Designing a nanobody against a GIY-YIG nuclease family protein

The target is a GIY-YIG nuclease family protein from Cytophagales, possibly a single domain of it. The site is a mostly helical surface bordered by loops, mixing hydrophobic and charged side chains. Every structure and outcome here comes from computation, and none has been measured experimentally.

Target sequence: MNRKGDRKKKPGEIEIQMEDVEIILGDDVVHLDKIINIVYCARCEVGYNSTIENYTIYLNKLDDILFVGQCAKCKNQVARYVETGENHSKAEVARHIRTIKKEFKVIKAKKL

Starting nanobody: EVQLVESGGGLVQAGGSLRLSCVASGIDSLSDFMAWYRQPPGNERDWVATILKETLYYADSVKGRFTVSRDNAKNTLYLQMNSLEPEDTATYYCWDVLKHIWGQGTLVTVSS

Predicted complex (target, then binder):
């Protein structure tokens, strides 16, 4: 089994799914394509934006969303932060998701 | 705009029951992802129960005593609280998690 991003999970981080990201973002889900497609890769040429792929998504202890995966061009590990913890309502939703996942591994909103 | 209004709080003896209501008003209805939280005097807000579509989740402290339900025709979320204990004393809040909207709260006081 290949894991996206070989990074060790930091204290207070939990793994979340894309459905969780959408719930946390609320109306800002319309920006999700930019988040994934405008990623800086330190190994690619300066001024070049890349797409993150094969990623794992985390919620860190500050209630920020973190994508960890590969640069689509060079395959090196890249990461993309979304500062949802600085937004009061998004941070509340993130905390709720953390609370629910403590009781179970997957929110079942995903459905049909 | 959508508002959430809780009602049904009050003073009750230990061992008693109360039913809280949370009514959505305005153009929109309650979302599929609703929660009840409570804030005991002098403490932080604690999770009580969540309804996500047809799936119900409860905090360990209320399992078997509280039941969350909804009536979509009335745009109303309910929290039936049985076997109340003094530790259940709190302001109870309804939350539309998808819409990021909280109600104003309703006070429940459980006397011994």
């Amino acid at each position: 089994m290949n894991r996206k991003g070989d990074r060790k999970k930091k204290p207070g981080e939990i793994e979340i799914q894309m459905e969780d990201v959408e719930i946390i973002l609320g109306d800002d889900v319309v920006h999700l394509d930019k988040i994934i497609n405008i990623v800086y890769c330190a190994r690619c040429e300066v001024g070049y934006n890349s797409t993150i792929e094969n990623y794992t998504i985390y919620l860190n202890k500050l209630d920020d969303i973190l994508f960890v995966g590969q640069c689509a061009k060079c395959k090196n590990q890249v990461a993309r932060y979304v500062e949802t913890g600085e937004n009061h309502s998004k941070a509340e939703v993130a905390r709720h998701i953390r609370t629910i996942k403590k009781e179970f591994k997957v929110i079942k909103a995903k459905k049909l | 705009e959508v508002q959430l209004v809780e009602s049904g709080g009050g003073l009750v003896q230990a061992g008693g029951s109360l039913r809280l209501s949370c009514v959505a008003s305005g153009i929109d209805s309650l979302s599929d992802f609703m929660a009840w939280y409570r804030q005991p005097p002098g403490n932080e807000r604690d999770w009580v129960a969540t309804i996500l579509k047809e799936t119900l989740y409860y905090a360990d402290s209320v399992k078997g005593r509280f039941t969350v339900s909804r009536d979509n025709a009335k745009n109303t979320l309910y929290l039936q609280m049985n076997s109340l204990e003094p530790e259940d004393t709190a302001t109870y809040y309804c939350w539309d998690v998808l819409k990021h909207i909280w109600g104003q709260g309703t006070l429940v006081t459980v006397s011994s």

Numbering runs sequentially along each chain and follows no antibody scheme. At the start, the 112-residue binder meets target Ile23 and the stretch from Ser89 to Phe104, using both its CDR loops and its framework. All edits are in the binder, and each design is built on the current lead, the best design so far.

The first edit is p.Phe33Tyr in CDR1, where the phenylalanine rests against target Ile23 and His96. The binder bearing it is predicted to outperform the starting design and becomes the current lead. Tyr33 keeps the same partners while the pose shifts, so the contacts do not explain the gain.

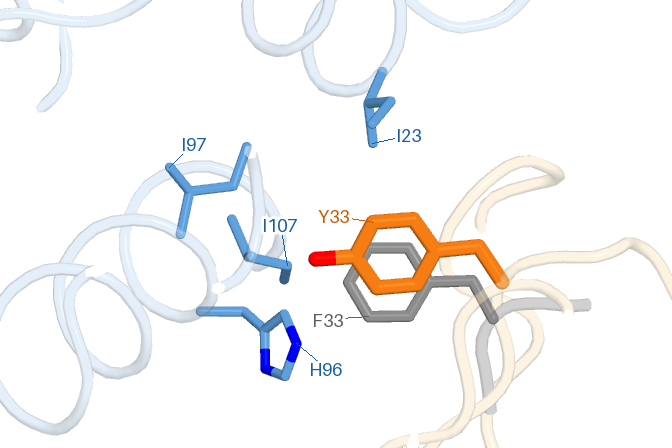
The edit p.Phe33Tyr by target Ile23, His96, Ile97 and Ile107, with the old side chain gray, the new one orange and target residues blue. The close-ups each come from a single predicted structure, whose polar contacts are dashed; the text goes by what most predictions agree on, which may be fewer bonds.

Next is p.Tyr58Arg, at a CDR2 position with no lasting target contact. Against the current lead, the computed outcome is flat, and the edit is not kept. The pose shifts, but Arg58 only grazes target Phe104, probably too lightly to matter.

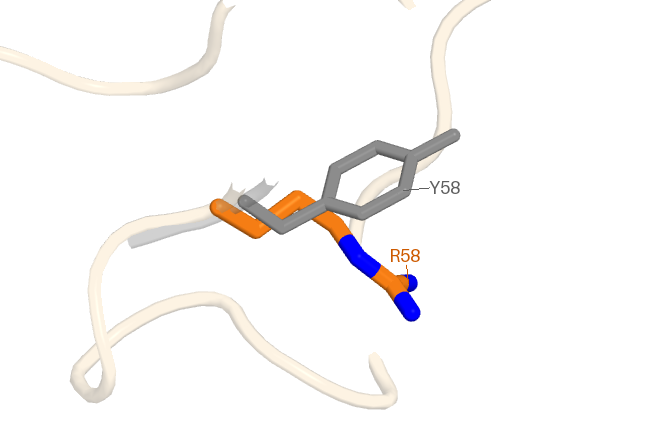
The edit p.Tyr58Arg, with no target residue near enough to draw.

In CDR3, p.Leu98Asp puts an acid in place of a leucine lying against target Ile23. This binder should bind about as avidly as the current lead, which stays. Asp98 merely brushes target Ile23 and Gly26, suggesting that the leucine's hydrophobic contact contributes little.

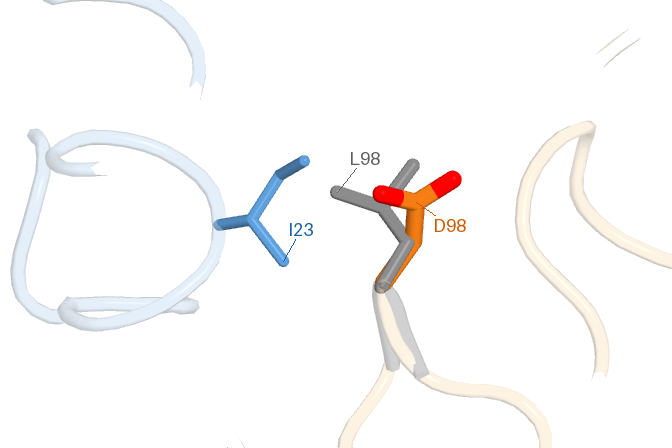
The edit p.Leu98Asp beside target Ile23.

Also in CDR3, p.His100Gly removes a side chain that hydrogen-bonds to target Ser89 and the Ile23 backbone and sits against Ser89, Lys90 and Val93. This design underperforms the current lead in predicted binding and is dropped. Gly100 holds no steady contact. The likely cost is the loss of a residue bridging two segments of the target, although glycine may also loosen the loop.

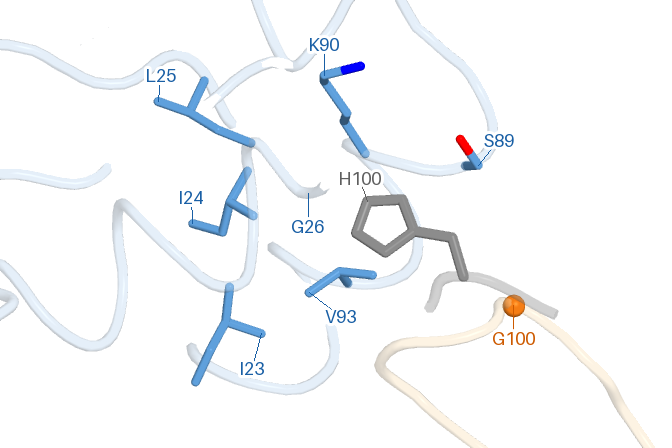
The edit p.His100Gly near target Ile23, Ser89, Lys90 and Val93.

The next design is p.Tyr33Arg + p.Leu52Gln + p.Glu54Lys. Tyr33 lies against target Ile23 and His96, while the two CDR2 residues have no regular partners. With these edits the complex is predicted to be far less stable, and the lead is unchanged. No reliable pose emerges. Burying arginine where an aromatic ring sat is a plausible cause, but the edits cannot be separated.

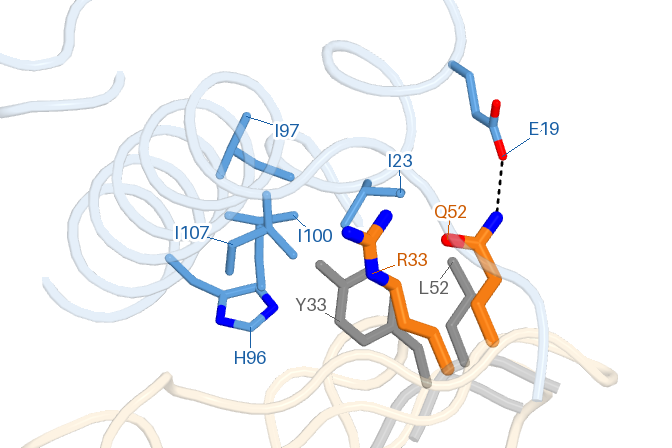
The edits p.Tyr33Arg and p.Leu52Gln, with target Glu19, Ile23, His96 and Ile100 among the residues drawn.

The CDR2 edit p.Tyr57Thr shortens a residue that, in the current lead, touches target Val106. It leaves predicted binding about as it is and is not retained. Thr57 loses the contact, while the pose shifts and binder Tyr33 gains a hydrogen bond to target His96. Either the ring matters little or these changes offset one another.

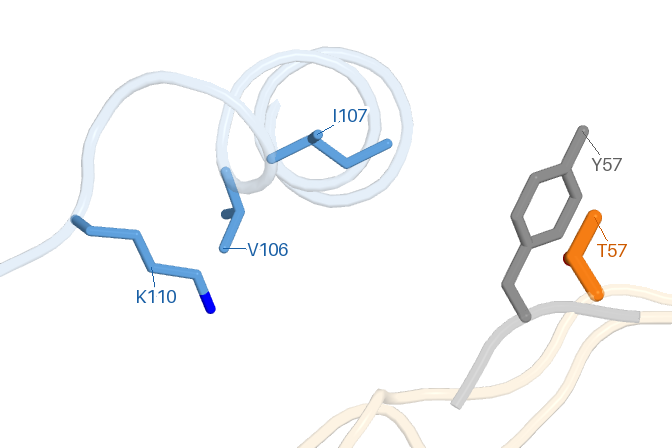
The edit p.Tyr57Thr near target Val106, Ile107 and Lys110.

With p.Leu98Arg we return to the CDR3 leucine that contacts target Ile23. The binder bearing arginine is predicted to outperform the current lead and replaces it, carrying Tyr33 and Arg98 forward. Arg98 still leans on Ile23, as its long aliphatic stem allows. No new contact accounts for the gain, though a positive charge may suit the nearby target Glu19, as aspartate would not.

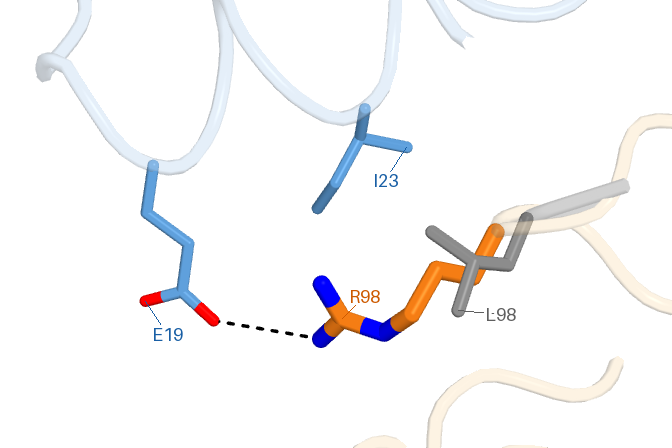
The edit p.Leu98Arg beside target Glu19 and Ile23.

The edit p.Trp95Asp replaces a CDR3 tryptophan spread across target Glu92, Val93 and His96. The computed outcome is strongly negative for binding, and the edit is discarded. The binder can no longer be placed with confidence. Aspartate probably leaves the helix face uncovered while bringing a negative charge close to Glu92.

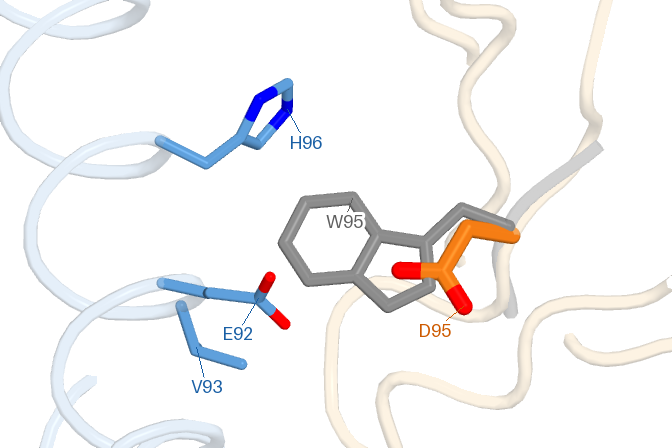
The edit p.Trp95Asp, laid onto the earlier design's pose, with target Glu92, Val93 and His96.

Now take p.Tyr33Arg + p.Val97Ser + p.Arg98Asn. Binder Tyr33 contacts target Ile23 and His96, Val97 contacts Val93 and His96, and Arg98 contacts Ile23. This binder should bind far less avidly than the current lead, so the edits are left behind. Its position on the target is uncertain. Making the ring and valine positions polar together plausibly disrupts the central packing, but no single edit can be blamed.

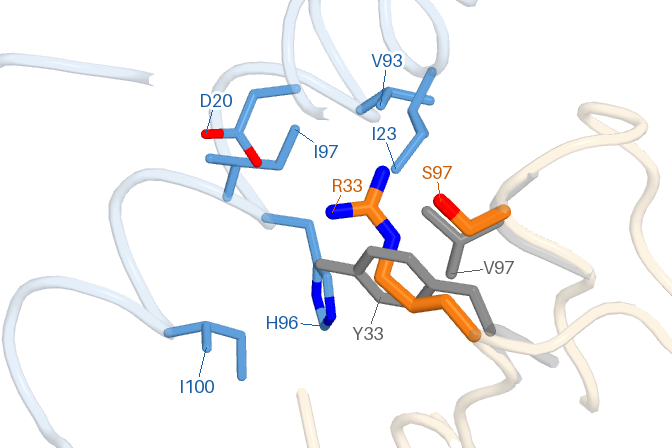
The edits p.Tyr33Arg and p.Val97Ser, laid onto the earlier design's pose, near target Ile23, Val93, His96 and Ile100.

The design p.Tyr33Phe + p.Leu52Arg + p.Glu54Asp restores the original ring beside target Ile23 and His96 and changes two CDR2 residues that lack steady contacts. It surpasses the current lead in predicted binding and takes over, with Phe33, Arg52, Asp54 and Arg98.

Phe33 now reaches target Ile97 and Ile100 as well. Arg52 forms a salt bridge with target Asp20, and the backbone of Asp54 hydrogen-bonds to that of target Ala109. Like charges also approach: binder Arg52 nears target Lys101, and binder Asp32 nears target Glu19. Broader packing and the new polar links probably outweigh these repulsions. Credit belongs to the set, especially since tyrosine was favored at position 33 in the starting background.

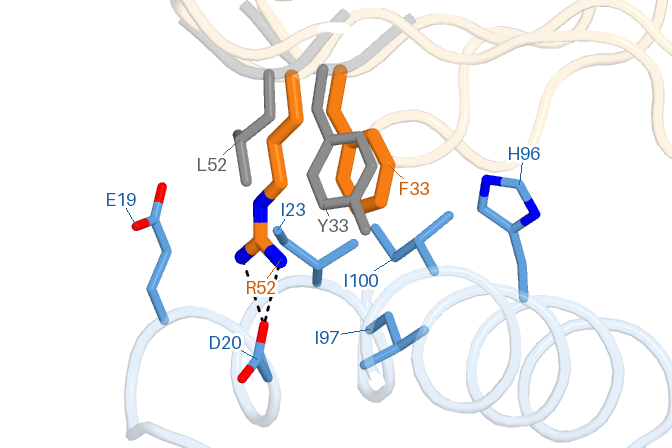
The edits p.Tyr33Phe and p.Leu52Arg, with target Asp20, Ile23, His96, Ile97 and Ile100 among the residues drawn.

The CDR2 edit p.Thr55Glu alters a residue that only skims target Ile107 and Ala109. With it, the modelled complex is about as stable as before, and the lead stays. Glu55 skims the same residues, so its charge apparently finds no partner.

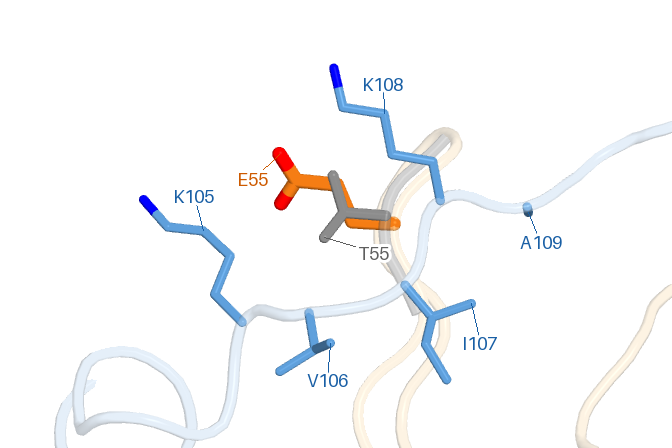
The edit p.Thr55Glu beside the target stretch from Lys105 to Ala109.

The edit p.Ile51Leu swaps isomers at a CDR2 position in faint contact with target Ala109. It leaves predicted binding essentially unchanged and is not adopted. Leu51 has no steady partner, and binder Trp47 loses its packing against target Glu103. Both contacts appear dispensable.

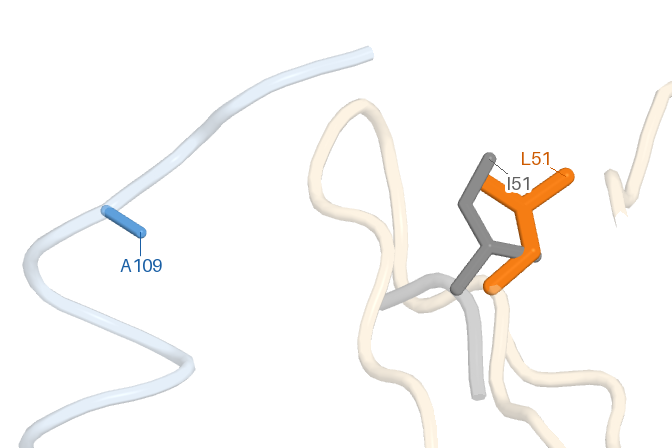
The edit p.Ile51Leu near target Ala109.

Next comes p.Tyr57Asp + p.Val97Ser + p.Arg98Glu. In the current lead, Tyr57 touches target Ile100, Val97 touches Val93 and His96, and Arg98 lies against Ile23 while now forming a salt bridge with Glu19. The binder bearing these edits is predicted to fall far below the lead and is set aside. It has no dependable pose. Lost packing and an acid facing Glu19 could both contribute, though single edits at 57 and 98 were tolerated earlier. That casts suspicion on Ser97, which is never tested alone.

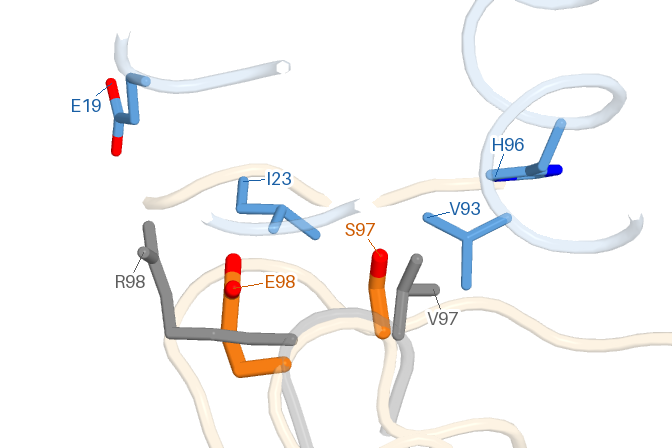
The edits p.Arg98Glu and p.Val97Ser, laid onto the earlier design's pose, with target Glu19, Ile23, Val93 and His96.

The edit p.Lys53Tyr replaces a CDR2 lysine that forms a salt bridge with target Glu19. Computed against the current lead, the outcome is level, and lysine stays. Tyr53 hydrogen-bonds to Glu19 and rests against it, while binder Arg52 picks up a salt bridge to the same acid. The neighbor seems to compensate for the missing charge.

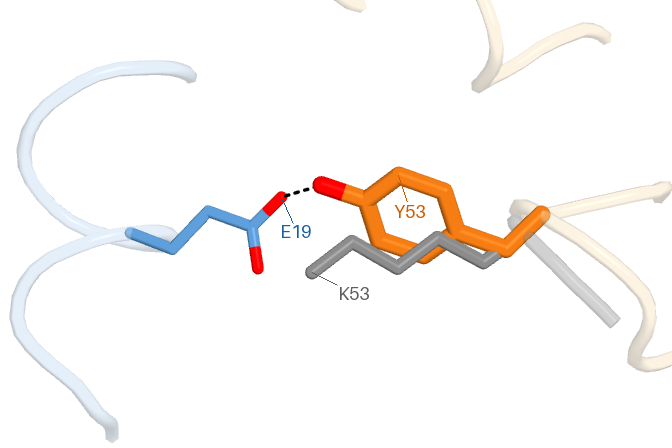
The edit p.Lys53Tyr beside target Glu19.

The design p.Phe33Tyr + p.Tyr57Lys + p.His100Lys spans all three CDRs. Phe33 contacts target Ile23, His96, Ile97 and Ile100, and Tyr57 contacts Ile100. Binder His100 hydrogen-bonds to target Ser89 and the Ile23 backbone and touches Lys90 and Val93. This binder should bind less avidly than the current lead and is not kept.

Tyr33 gains a hydrogen bond to target His96 but loses Ile97 and Ile100, while Lys57 lies against Ile100 and Phe104. Lys100 retains the backbone bond and nearby packing, but not the bond to Ser89. Binder Trp47 and Thr50 lose, respectively, their packing and hydrogen bond with His96, and binder Asp32 leaves the vicinity of target Glu19. A poorer fit around the central helix may explain the decline, which cannot be assigned to one edit.

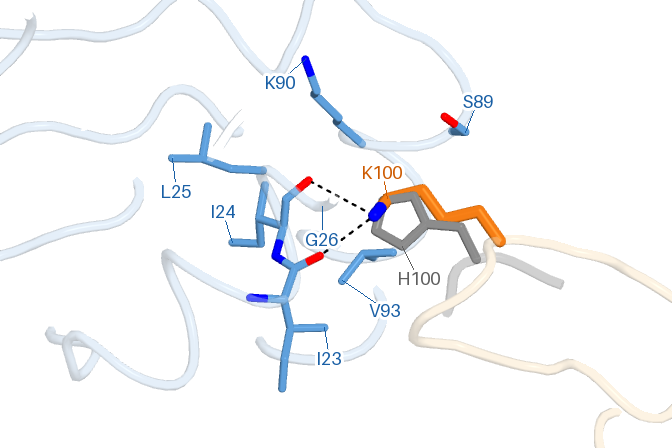
The edit p.His100Lys near target Ile23, Ser89, Lys90 and Val93.

In CDR2, p.Leu56Phe enlarges a residue that touches target Ala109 and makes a backbone-to-backbone hydrogen bond with Ile107. This design matches the current lead in predicted binding and does not replace it. Phe56 loses both interactions and only brushes Ile107, suggesting that these contacts are not essential.

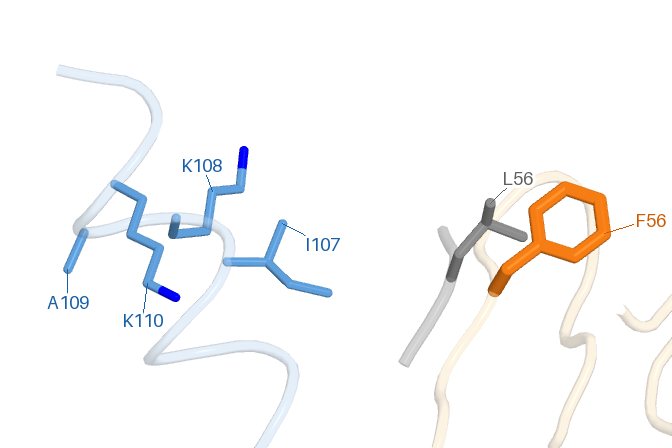
The edit p.Leu56Phe beside target Ile107, Lys108, Ala109 and Lys110.

The edit p.Arg98Lys exchanges one base for another where arginine touches target Ile23 and pairs with Glu19. With lysine, the complex is expected to be about as stable as before, and arginine is retained. Lys98 keeps the Ile23 contact without the salt bridge, and binder Asp32 no longer sits close to Glu19. Relief of that repulsion may offset the loss, or a long, positive side chain may simply be enough.

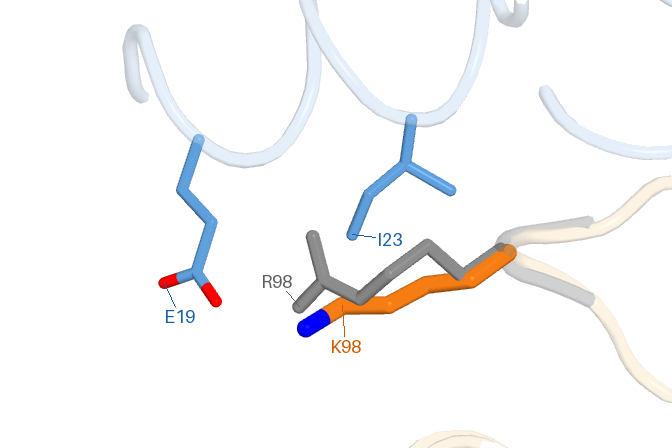
The edit p.Arg98Lys beside target Glu19 and Ile23.

The best design overall differs from the start by p.Leu52Arg + p.Glu54Asp + p.Leu98Arg, with position 33 back at phenylalanine. Its predicted binding is far better than the starting design's, and its interface is modelled with confidence.

Final nanobody: EVQLVESGGGLVQAGGSLRLSCVASGIDSLSDFMAWYRQPPGNERDWVATIRKDTLYYADSVKGRFTVSRDNAKNTLYLQMNSLEPEDTATYYCWDVRKHIWGQGTLVTVSS

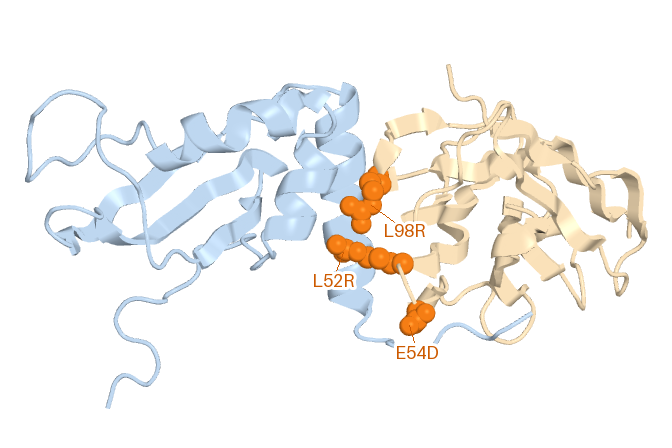
The whole final complex, with the target pale blue, the binder pale orange and side chains that differ from the start as orange spheres.

The predictions favor a binder that covers the target helix around Val93, His96 and Ile100, together with Ile23, using aromatic and hydrophobic side chains. Binder Trp95 has the clearest support, alongside an aromatic ring at 33, whose preferred form seems to depend on its surroundings, and probably Val97. Binder His100 ties the Ile23 backbone to Ser89. Tyr37, Trp47 and Thr50 also surround target His96, and Trp102 meets Glu92, but these binder residues are never varied.

Beside this core, the predictions favor positive charge facing target Glu19 and Asp20: arginine or lysine at binder position 98, and Arg52 as introduced with Asp54 and Phe33. Binder positions 51, 53 and 55 through 58 each tolerate the single edit tried, without gain. They disfavor an acid at 95, glycine at 100, and combinations that put arginine at 33 or serine at 97.